A lone phenylalanine, set on a strand among charged and aliphatic neighbours, was the most distinctive residue of this site. It belonged to a bacterial DUF669 domain-containing protein, our target, and the binder was a nanobody. Every structure and every verdict on binding here came from computation, not experiment.

The target sequence: MNVRAVFPSPWISCDDLGNRKFELVIKAVTVEQVHDRQTNQKVNKMVVSFAEAKKRFIVNKTQAFALAALCGSDETEQWIGKRIALRAGKAHNGKPTIVVEAAAVQAPAVHLDNGESAQ

The starting nanobody: QVQLQESGGGLVQPGGSLRLSCAASGSIGGFDNMGWYRQDPGKGRELVALIDFDGETIYAGSVKGRFTISRDNAKNTVYLEMSSLKPEDTAVYYCNAIDLLGDLSFESFWGQGTQVTVSS

A model of the two together, with the target as the first chain:
């Protein structure tokens, strides 16, 4: 029995992303208290949820500014419904981090997703 | 195979109302998320409204207070009540349904789209 499969994290990690780029629609942006059991402290974190994922994204300062730039607003209410991409990458210090990028430009009219092209 | 069928689009005067419907077939259960997207001429497809299986809703800022999304899980159908329509609401409206399969694994299904035109 895999222990992590029994107690899965609610947070997107670089391991979840692997070598893939995930295009996701922002469903909600909240500030949530996250309990650190090791220090027994509650810390407020910006959290983004997506229409296409069960896991949620804890956003650091660099990622928040990237989201603001990609979404065209510092107001998180304006991020709702925007499509962005996540991938695993490296921070300036060489540590793994989630990189927020622009989603691919979509063509107008008939644009096929899984549902249109699924077999 | 899942198929989504939209209905209720059409031509309406500014200030008018329309009700879009989207019925899903070929699915055993309900979807985790259902929603509506629209595509303006010359732009990409944008979210209009989303509703999860438990009935929690979100709306794009441009439609808040004017549009209402709802779903009927027994009929596997999602609705968009549109009121106080403006010319800028003119777009092709696409129904979307999402099944979440795993942490980042999902299936997404789209309808053919229905034209909404708001003009005098």
């Amino acid at each position: 029995m895999n222990v992590r499969a029994v107690f899965p994290s609610p947070w997107i990690s670089c391991d979840d992303l692997g070598n893939r780029k995930f295009e996701l629609v922002i469903k909600a942006v909240t500030v949530e208290q996250v309990h650190d059991r090791q220090t027994n402290q509650k810390v407020n974190k910006m959290v983004v949820s997506f229409a296409e994922a069960k896991k949620r994204f804890i956003v650091n300062k660099t990622q928040a500014f990237a989201l603001a730039a990609l979404c065209g607003s510092d107001e998180t209410e304006q991020w709702i419904g925007k499509r962005i991409a996540l991938r695993a990458g490296k921070a300036h210090n060489g540590k793994p981090t989630i990189v927020v990028e622009a989603a691919a430009v979509q063509a107008p009219a008939v644009h096929l997703d899984n549902g249109e092209s699924a077999q | 195979q899942v198929q989504l069928q939209e209905s209720g689009g059409g031509l309406v005067q500014p200030g008018g109302s329309l009700r879009l419907s989207c019925a899903a077939s070929g699915s055993i259960g309900g979807f985790d998320n259902m929603g509506w997207y629209r595509q303006d001429p010359g732009k990409g497809r944008e979210l209009v409204a989303l509703i999860d299986f438990d009935g929690e809703t979100i709306y794009a800022g441009s439609v808040k207070g004017r549009f209402t999304i709802s779903r009927d899980n027994a009929k596997n159908t999602v609705y968009l009540e549109m009121s106080s329509l403006k010319p800028e609401d003119t777009a092709v409206y696409y129904c979307n349904a999402i099944d979440l399969l795993g942490d980042l694994s999902f299936e997404s299904f789209w309808g053919q789209g229905t034209q909404v035109t708001v003009s005098s």

Numbering ran sequentially along each chain, without an antibody scheme. That phenylalanine was the target's Phe22, beside the nanobody's CDR3 loop. Each round mutated the nanobody and was compared with the baseline, the best design so far.

Round one made L100R, E107R and S108Q in CDR3. Leu100 had rested on the target's Glu52, Ala53 and Lys54, Glu107 had grazed Asn114, and Ser108 had shared a backbone hydrogen bond with Gly115. Predicted affinity increased, and all three were kept. Arg100 hydrogen-bonded to the backbone of the target's Phe50 and Ala51, despite nearby Lys27, and Arg107 lay against Glu116, while Gln108 only brushed Gly115. Arginine's reach and charge plausibly suited these glutamate-bearing loops.

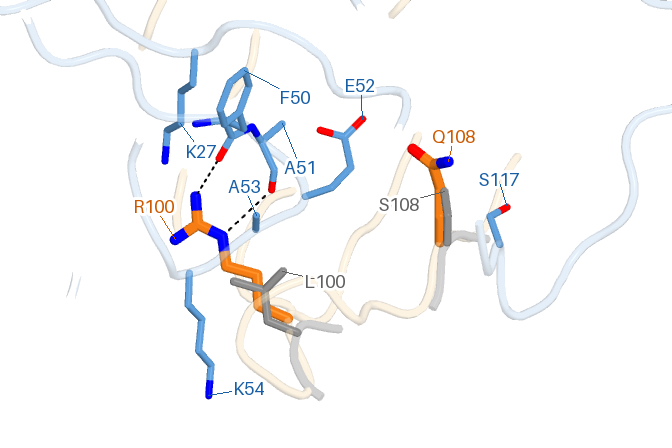
L100R and S108Q with target residues including Lys27, Phe50, Ala51 and Ser117, with old side chains gray, new ones orange and the target blue. These views use one predicted model apiece and draw its polar contacts as dashes; only those that persist from model to model count as bonds in the text.

Round two brought D99N and D103G. Asp99 had no lasting contact, while Asp103 had a salt bridge to the target's Lys55 but sat near its Asp16. The pair increased predicted affinity and joined the baseline. Asn99 stayed unengaged, Gly103 kept the backbone hydrogen bonds to the target's Lys54 and Lys55, and the binder's Leu104 reached Leu17. Relieving repulsion may have outweighed losing the salt bridge.

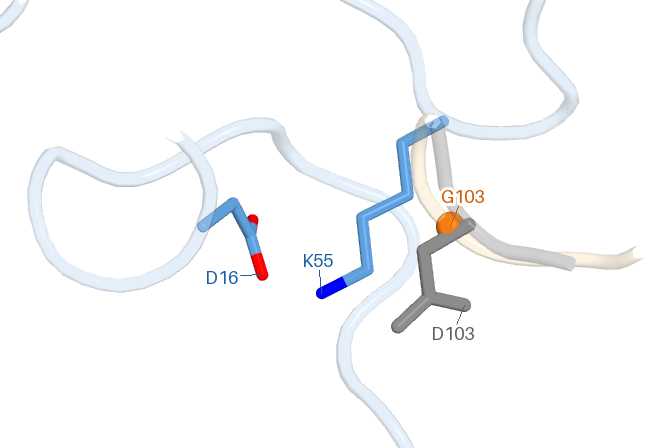
D103G beside the target's Asp16 and Lys55.

Round three tried G29F in CDR1, where glycine had no steady partner, and S105R, where serine skimmed the target's Glu52. Predicted affinity hardly moved, so the baseline stood. Neither larger side chain found anything new to hold.

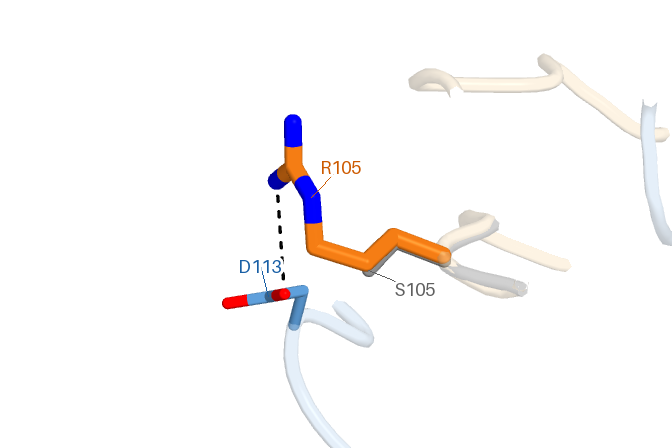
S105R with the target's Asp113.

Round four combined L50F, G103P and F109L. Leu50, in CDR2, had brushed the target's Ala51, Gly103 had bonded to its lysine loop, and Phe109 had been free. A large decrease in predicted affinity ruled them out. Yet Phe50 lay against the target's Lys27 and Ala51, Pro103 kept the backbone bonds, and Leu109 remained free. The contacts did not explain the loss, though proline may have strained CDR3.

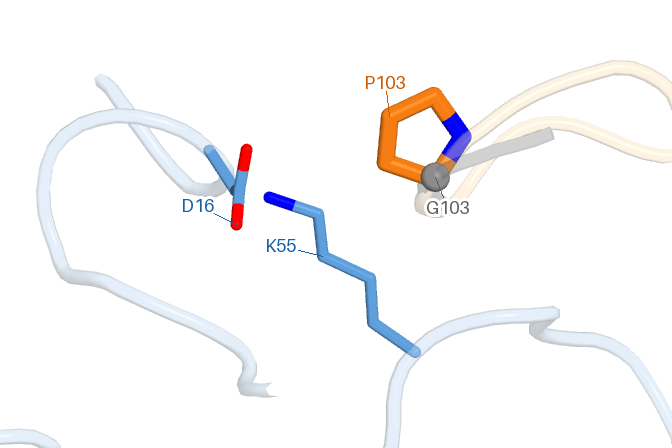
G103P beside the target's Asp16 and Lys55.

Round five shortened two side chains with I98V and L104V. Ile98 had touched the target's Ala51 and Glu52, and Leu104 had nestled among Ile12, Asp16, Leu17 and Phe22. Predicted affinity decreased sharply, and both were dropped. No reliable binding arrangement emerged, leaving the cause unclear.

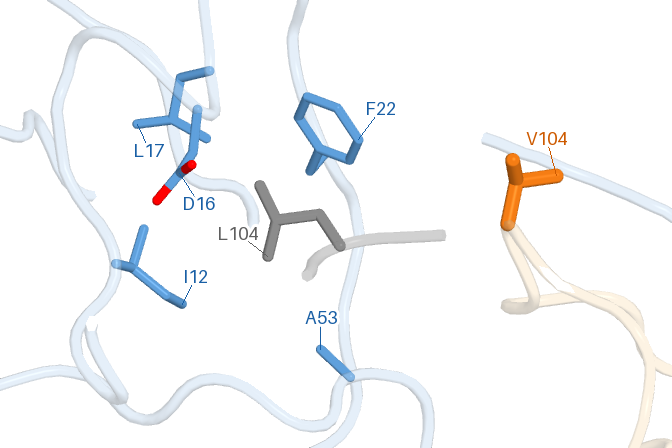
L104V laid onto the baseline pose, near the target's Ile12, Asp16, Leu17 and Phe22.

Round six joined N33V with L104V and S105R. Asn33, in CDR1, had hydrogen-bonded to the target's Lys27 and the Ala51 backbone, Leu104 had occupied the Phe22 patch, and Ser105 had grazed Glu52. Predicted affinity increased greatly, making this the baseline. The nanobody shifted. Val33 only brushed the target's Ala51, Val104 kept leucine's partners, and Arg105 lay on Phe22 with a salt bridge to Glu116. Framework residues Arg45 and Tyr94 gained the target's Leu112. Since L104V and S105R had each appeared before without benefit, the gain probably depended on the combination and its new pose.

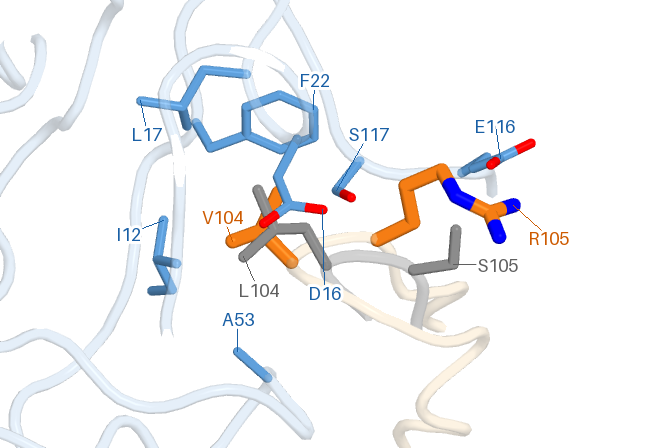
L104V and S105R among the target's Ile12, Leu17, Phe22 and Glu116.

Round seven tested R100S, G103A and F106K. Arg100 and Gly103 had held the target's loop from Ala51 to Lys55, while Phe106 had lain on Leu24, Glu52 and Ser117, also bonding to Ser117 through its backbone. The result was a steep decrease in predicted affinity, and nothing was kept. No dependable pose formed, perhaps because several anchors changed together.

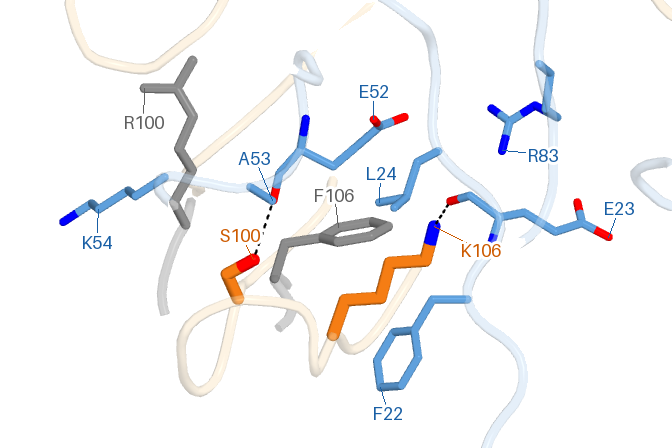
F106K and R100S near the target's Leu24, Glu52, Ala53 and Lys54.

Round eight paired G30P, at a CDR1 position without steady contact, with L50Y, where leucine rested on the target's Val25. Predicted affinity stayed about level, as did the baseline. Pro30 was idle and Tyr50 added the target's Ala51. The framework gained the target's Arg83 and Ala107 but lost Gln106 and Leu112, apparently an even trade.

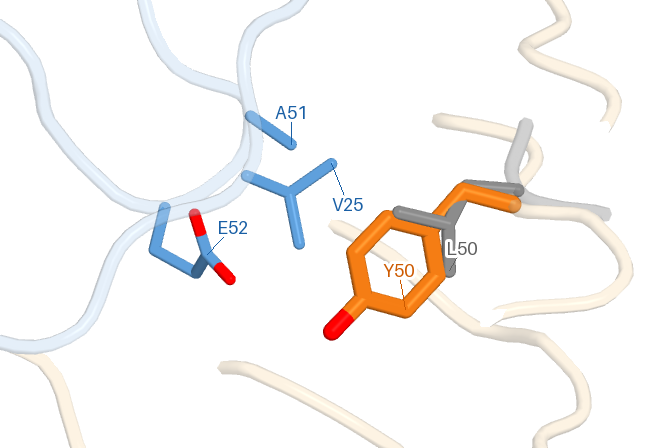
L50Y by the target's Val25, Ala51 and Glu52.

Round nine made L50Y, D52T and I98V. Leu50 had touched the target's Val25, Asp52 had a salt bridge to Lys27, and Ile98 had met Glu52. With predicted affinity essentially unchanged, none was adopted. Tyr50 hydrogen-bonded to the target's Glu52, Val98 still touched that glutamate, and Thr52 lost the bridge, which seemed dispensable in this setting.

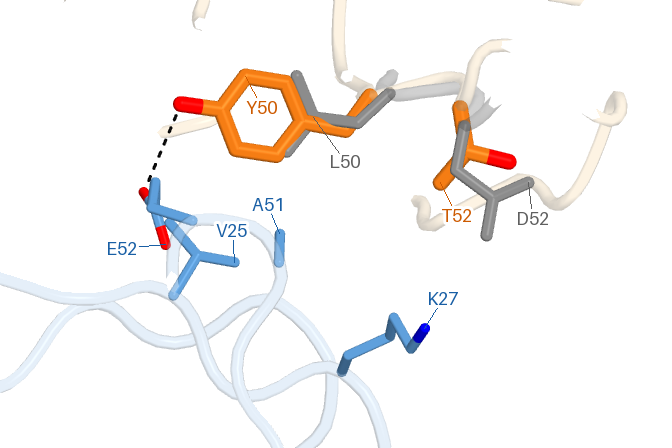
L50Y and D52T with the target's Val25, Lys27, Ala51 and Glu52.

Round ten put L50Y and I98V, at those same Val25 and Glu52 contacts on the target, alongside T57P, at an unengaged CDR2 threonine. Again predicted affinity held steady and the baseline remained. Tyr50 and Val98 behaved as before, and Pro57 found no partner, suggesting a tolerant position.

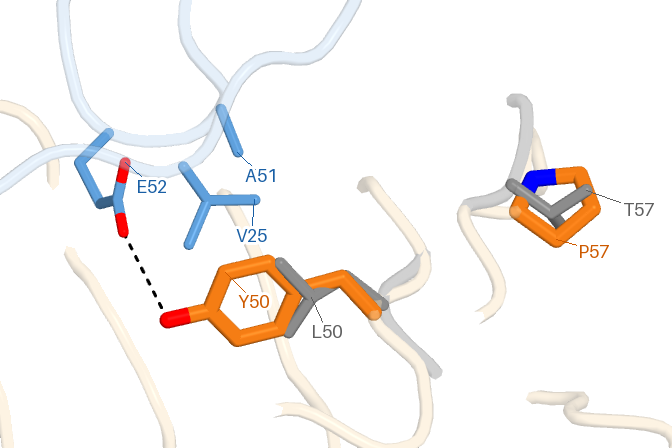
L50Y and T57P with the target's Val25, Ala51 and Glu52.

Round eleven introduced G103Y, Q108L and F109Q. Gly103 had bonded to the backbone of the target's Lys54 and Lys55, Gln108 to that of Gly115, and Phe109 had leaned on Asn114. Predicted affinity decreased heavily, and the set was discarded. The complex had no trustworthy pose. Tyrosine may have crowded the lysine loop, though the other mutations could have contributed.

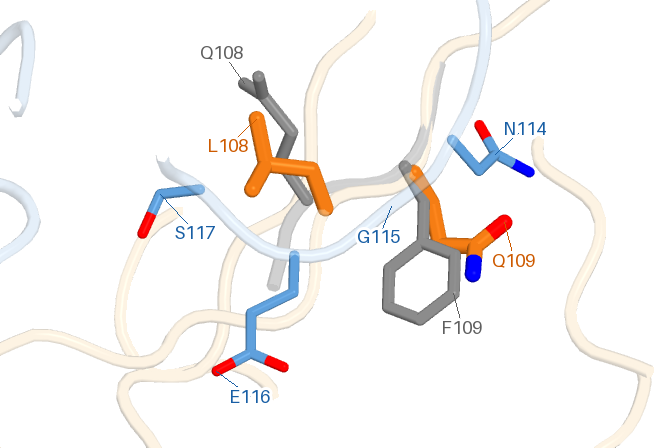
Q108L and F109Q laid onto the baseline pose, along the target's Asn114 to Ser117.

Round twelve took only L50Y and I98V, replacing the residues against the target's Val25 and Glu52. There was no appreciable change in predicted affinity, and no new baseline. Tyr50 again bonded to the target's Glu52, but the binder's Arg45 lost Gln106 and Leu112, and its Asp52 lost Lys27. Gains and losses seemingly cancelled.

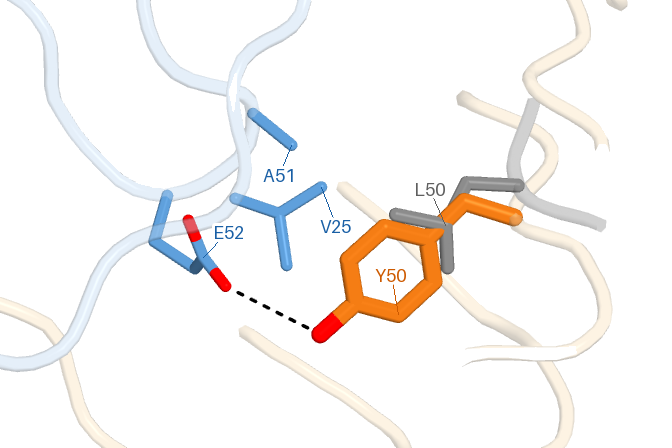
L50Y facing the target's Val25, Ala51 and Glu52.

Round thirteen applied D52Y, V104A and F106Y. Asp52 had paired with the target's Lys27, Val104 had filled the Phe22 patch, and Phe106 had covered Leu24, Glu52 and Ser117. Predicted affinity decreased markedly, so these were left behind. Tyr52 lay on the target's Lys27 and bonded to Ala51. Tyr106 gained a hydrogen bond to Glu23 but lost those to Ser117, and Ala104 reached only Phe22. Alanine was probably too small, though it was not tested alone.

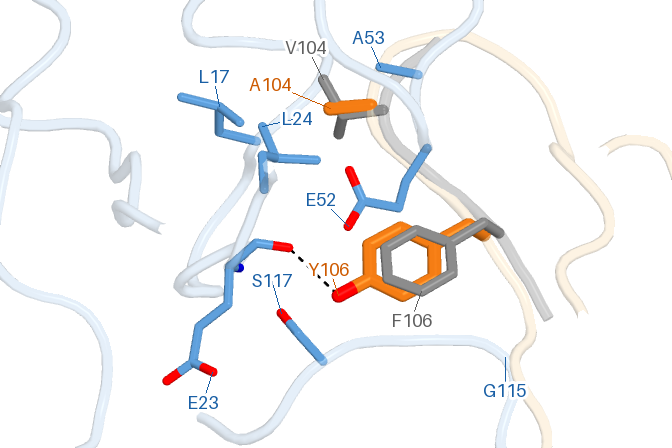
F106Y and V104A near the target's Leu17, Glu23, Leu24 and Ser117.

Round fourteen substituted L101F and R105F. Leu101 had rested on the target's Glu116, and Arg105 had formed a salt bridge to it while lying on Phe22. Down went predicted affinity, by a wide margin, and the baseline stayed. No convincing pose remained. Two uncharged rings were plausibly poor partners for that glutamate.

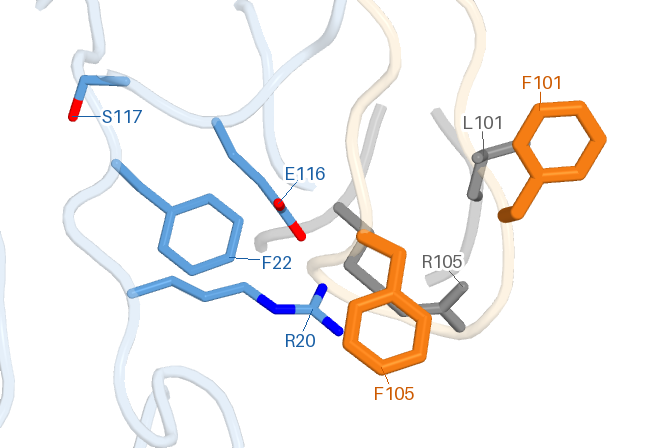
R105F and L101F with the target's Arg20, Phe22, Glu116 and Ser117.

Round fifteen grouped V104P, F106Y and F109V, whose original residues had met the target's Phe22 patch, Leu24 region and Asn114, respectively. The decrease in predicted affinity was large, and none carried forward. The model found no secure arrangement. Proline's constrained backbone may have distorted CDR3, but its effect was not isolated.

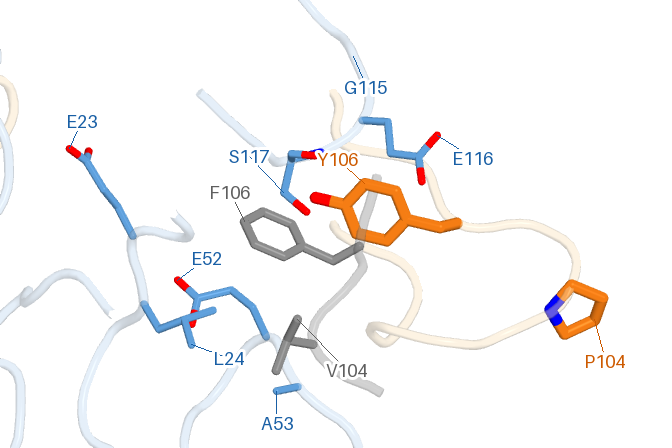
F106Y and V104P laid onto the baseline pose, near the target's Glu23, Leu24, Glu52 and Ala53.

Round sixteen used L50W, I58Y and R105K. Leu50 had touched the target's Val25, Ile58 its Lys27, and Arg105 its Phe22 and Glu116. Predicted affinity decreased, and the baseline was retained. Trp50 moved to the target's Lys27, Tyr58 to Ile80 and Gly81, and Lys105 merely grazed Phe22 and Glu52, without the salt bridge. Positive charge alone may not have replaced arginine's flat, far-reaching tip, although the bulkier CDR2 could also have mattered.

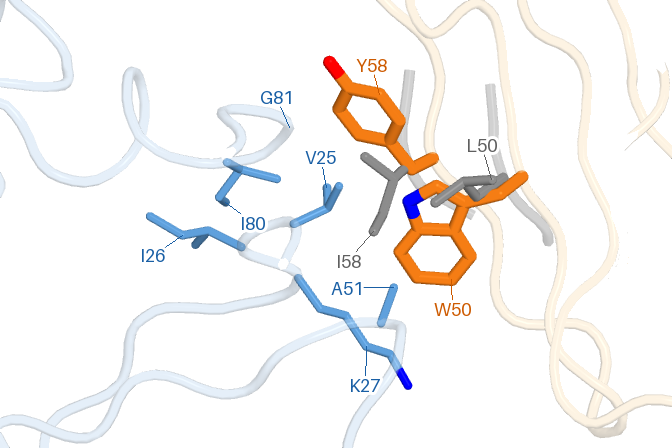
I58Y and L50W with the target's Val25, Lys27, Ile80 and Gly81.

Round seventeen coupled R100S with F106Y. Arg100 had bonded to the target's Ala51 and lain along Glu52 to Lys54, while Phe106 had held Leu24, Glu52 and Ser117. Predicted affinity decreased substantially, and both were rejected. The pose shifted, leaving Ser100 on the target's Ala53 and Lys54 and Tyr106 on Arg20 and Phe22. Together they had apparently released the grip around the target's Glu52.

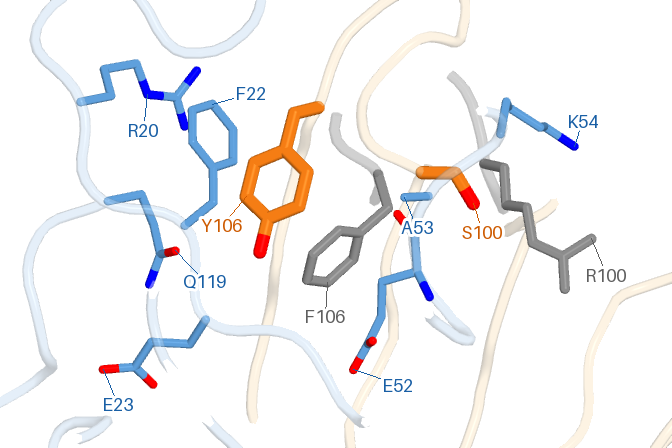
R100S and F106Y among the target's Arg20, Phe22, Ala53 and Lys54.

The best design overall was the one from round six, with far higher predicted affinity than the start and a confidently modelled interface. It carried N33V, D99N, L100R, D103G, L104V, S105R, E107R and S108Q.

Its sequence: QVQLQESGGGLVQPGGSLRLSCAASGSIGGFDVMGWYRQDPGKGRELVALIDFDGETIYAGSVKGRFTISRDNAKNTVYLEMSSLKPEDTAVYYCNAINRLGGVRFRQFWGQGTQVTVSS

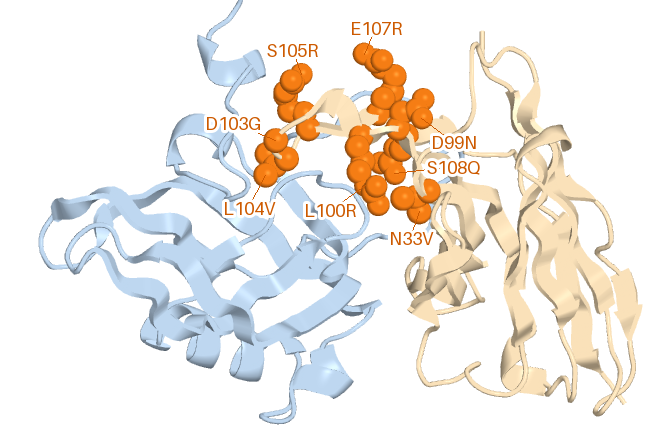
The final complex, target pale blue and binder pale orange, with side chains that differ from the start as orange spheres.

So what did this target want? The predictions favored a CDR3 with arginine at 100 along the target's Ala51 to Lys54, glycine at 103 against the Lys54 and Lys55 backbone, and valine or leucine at 104 in the Phe22 patch, with valine in the best pose. That pose also used arginine at 105 to span the target's Phe22 and Glu116, and phenylalanine at 106 on Leu24 and Ser117. Around this core, the binder's Asp52 and Glu56 paired with the target's Lys27, and its framework Gln39, Arg45, Tyr94 and Trp110 held the stretch from Gln106 to Asn114.

The predictions disfavored combinations that shrank position 100, replaced Gly103, put alanine or proline at 104, removed Arg105 or altered Phe106, even to tyrosine. Tyrosine at 50 and mutations at uncontacted positions 29, 30 and 57 brought no predicted gain. Because mutations always arrived in groups, these preferences held for combinations more firmly than for any single residue.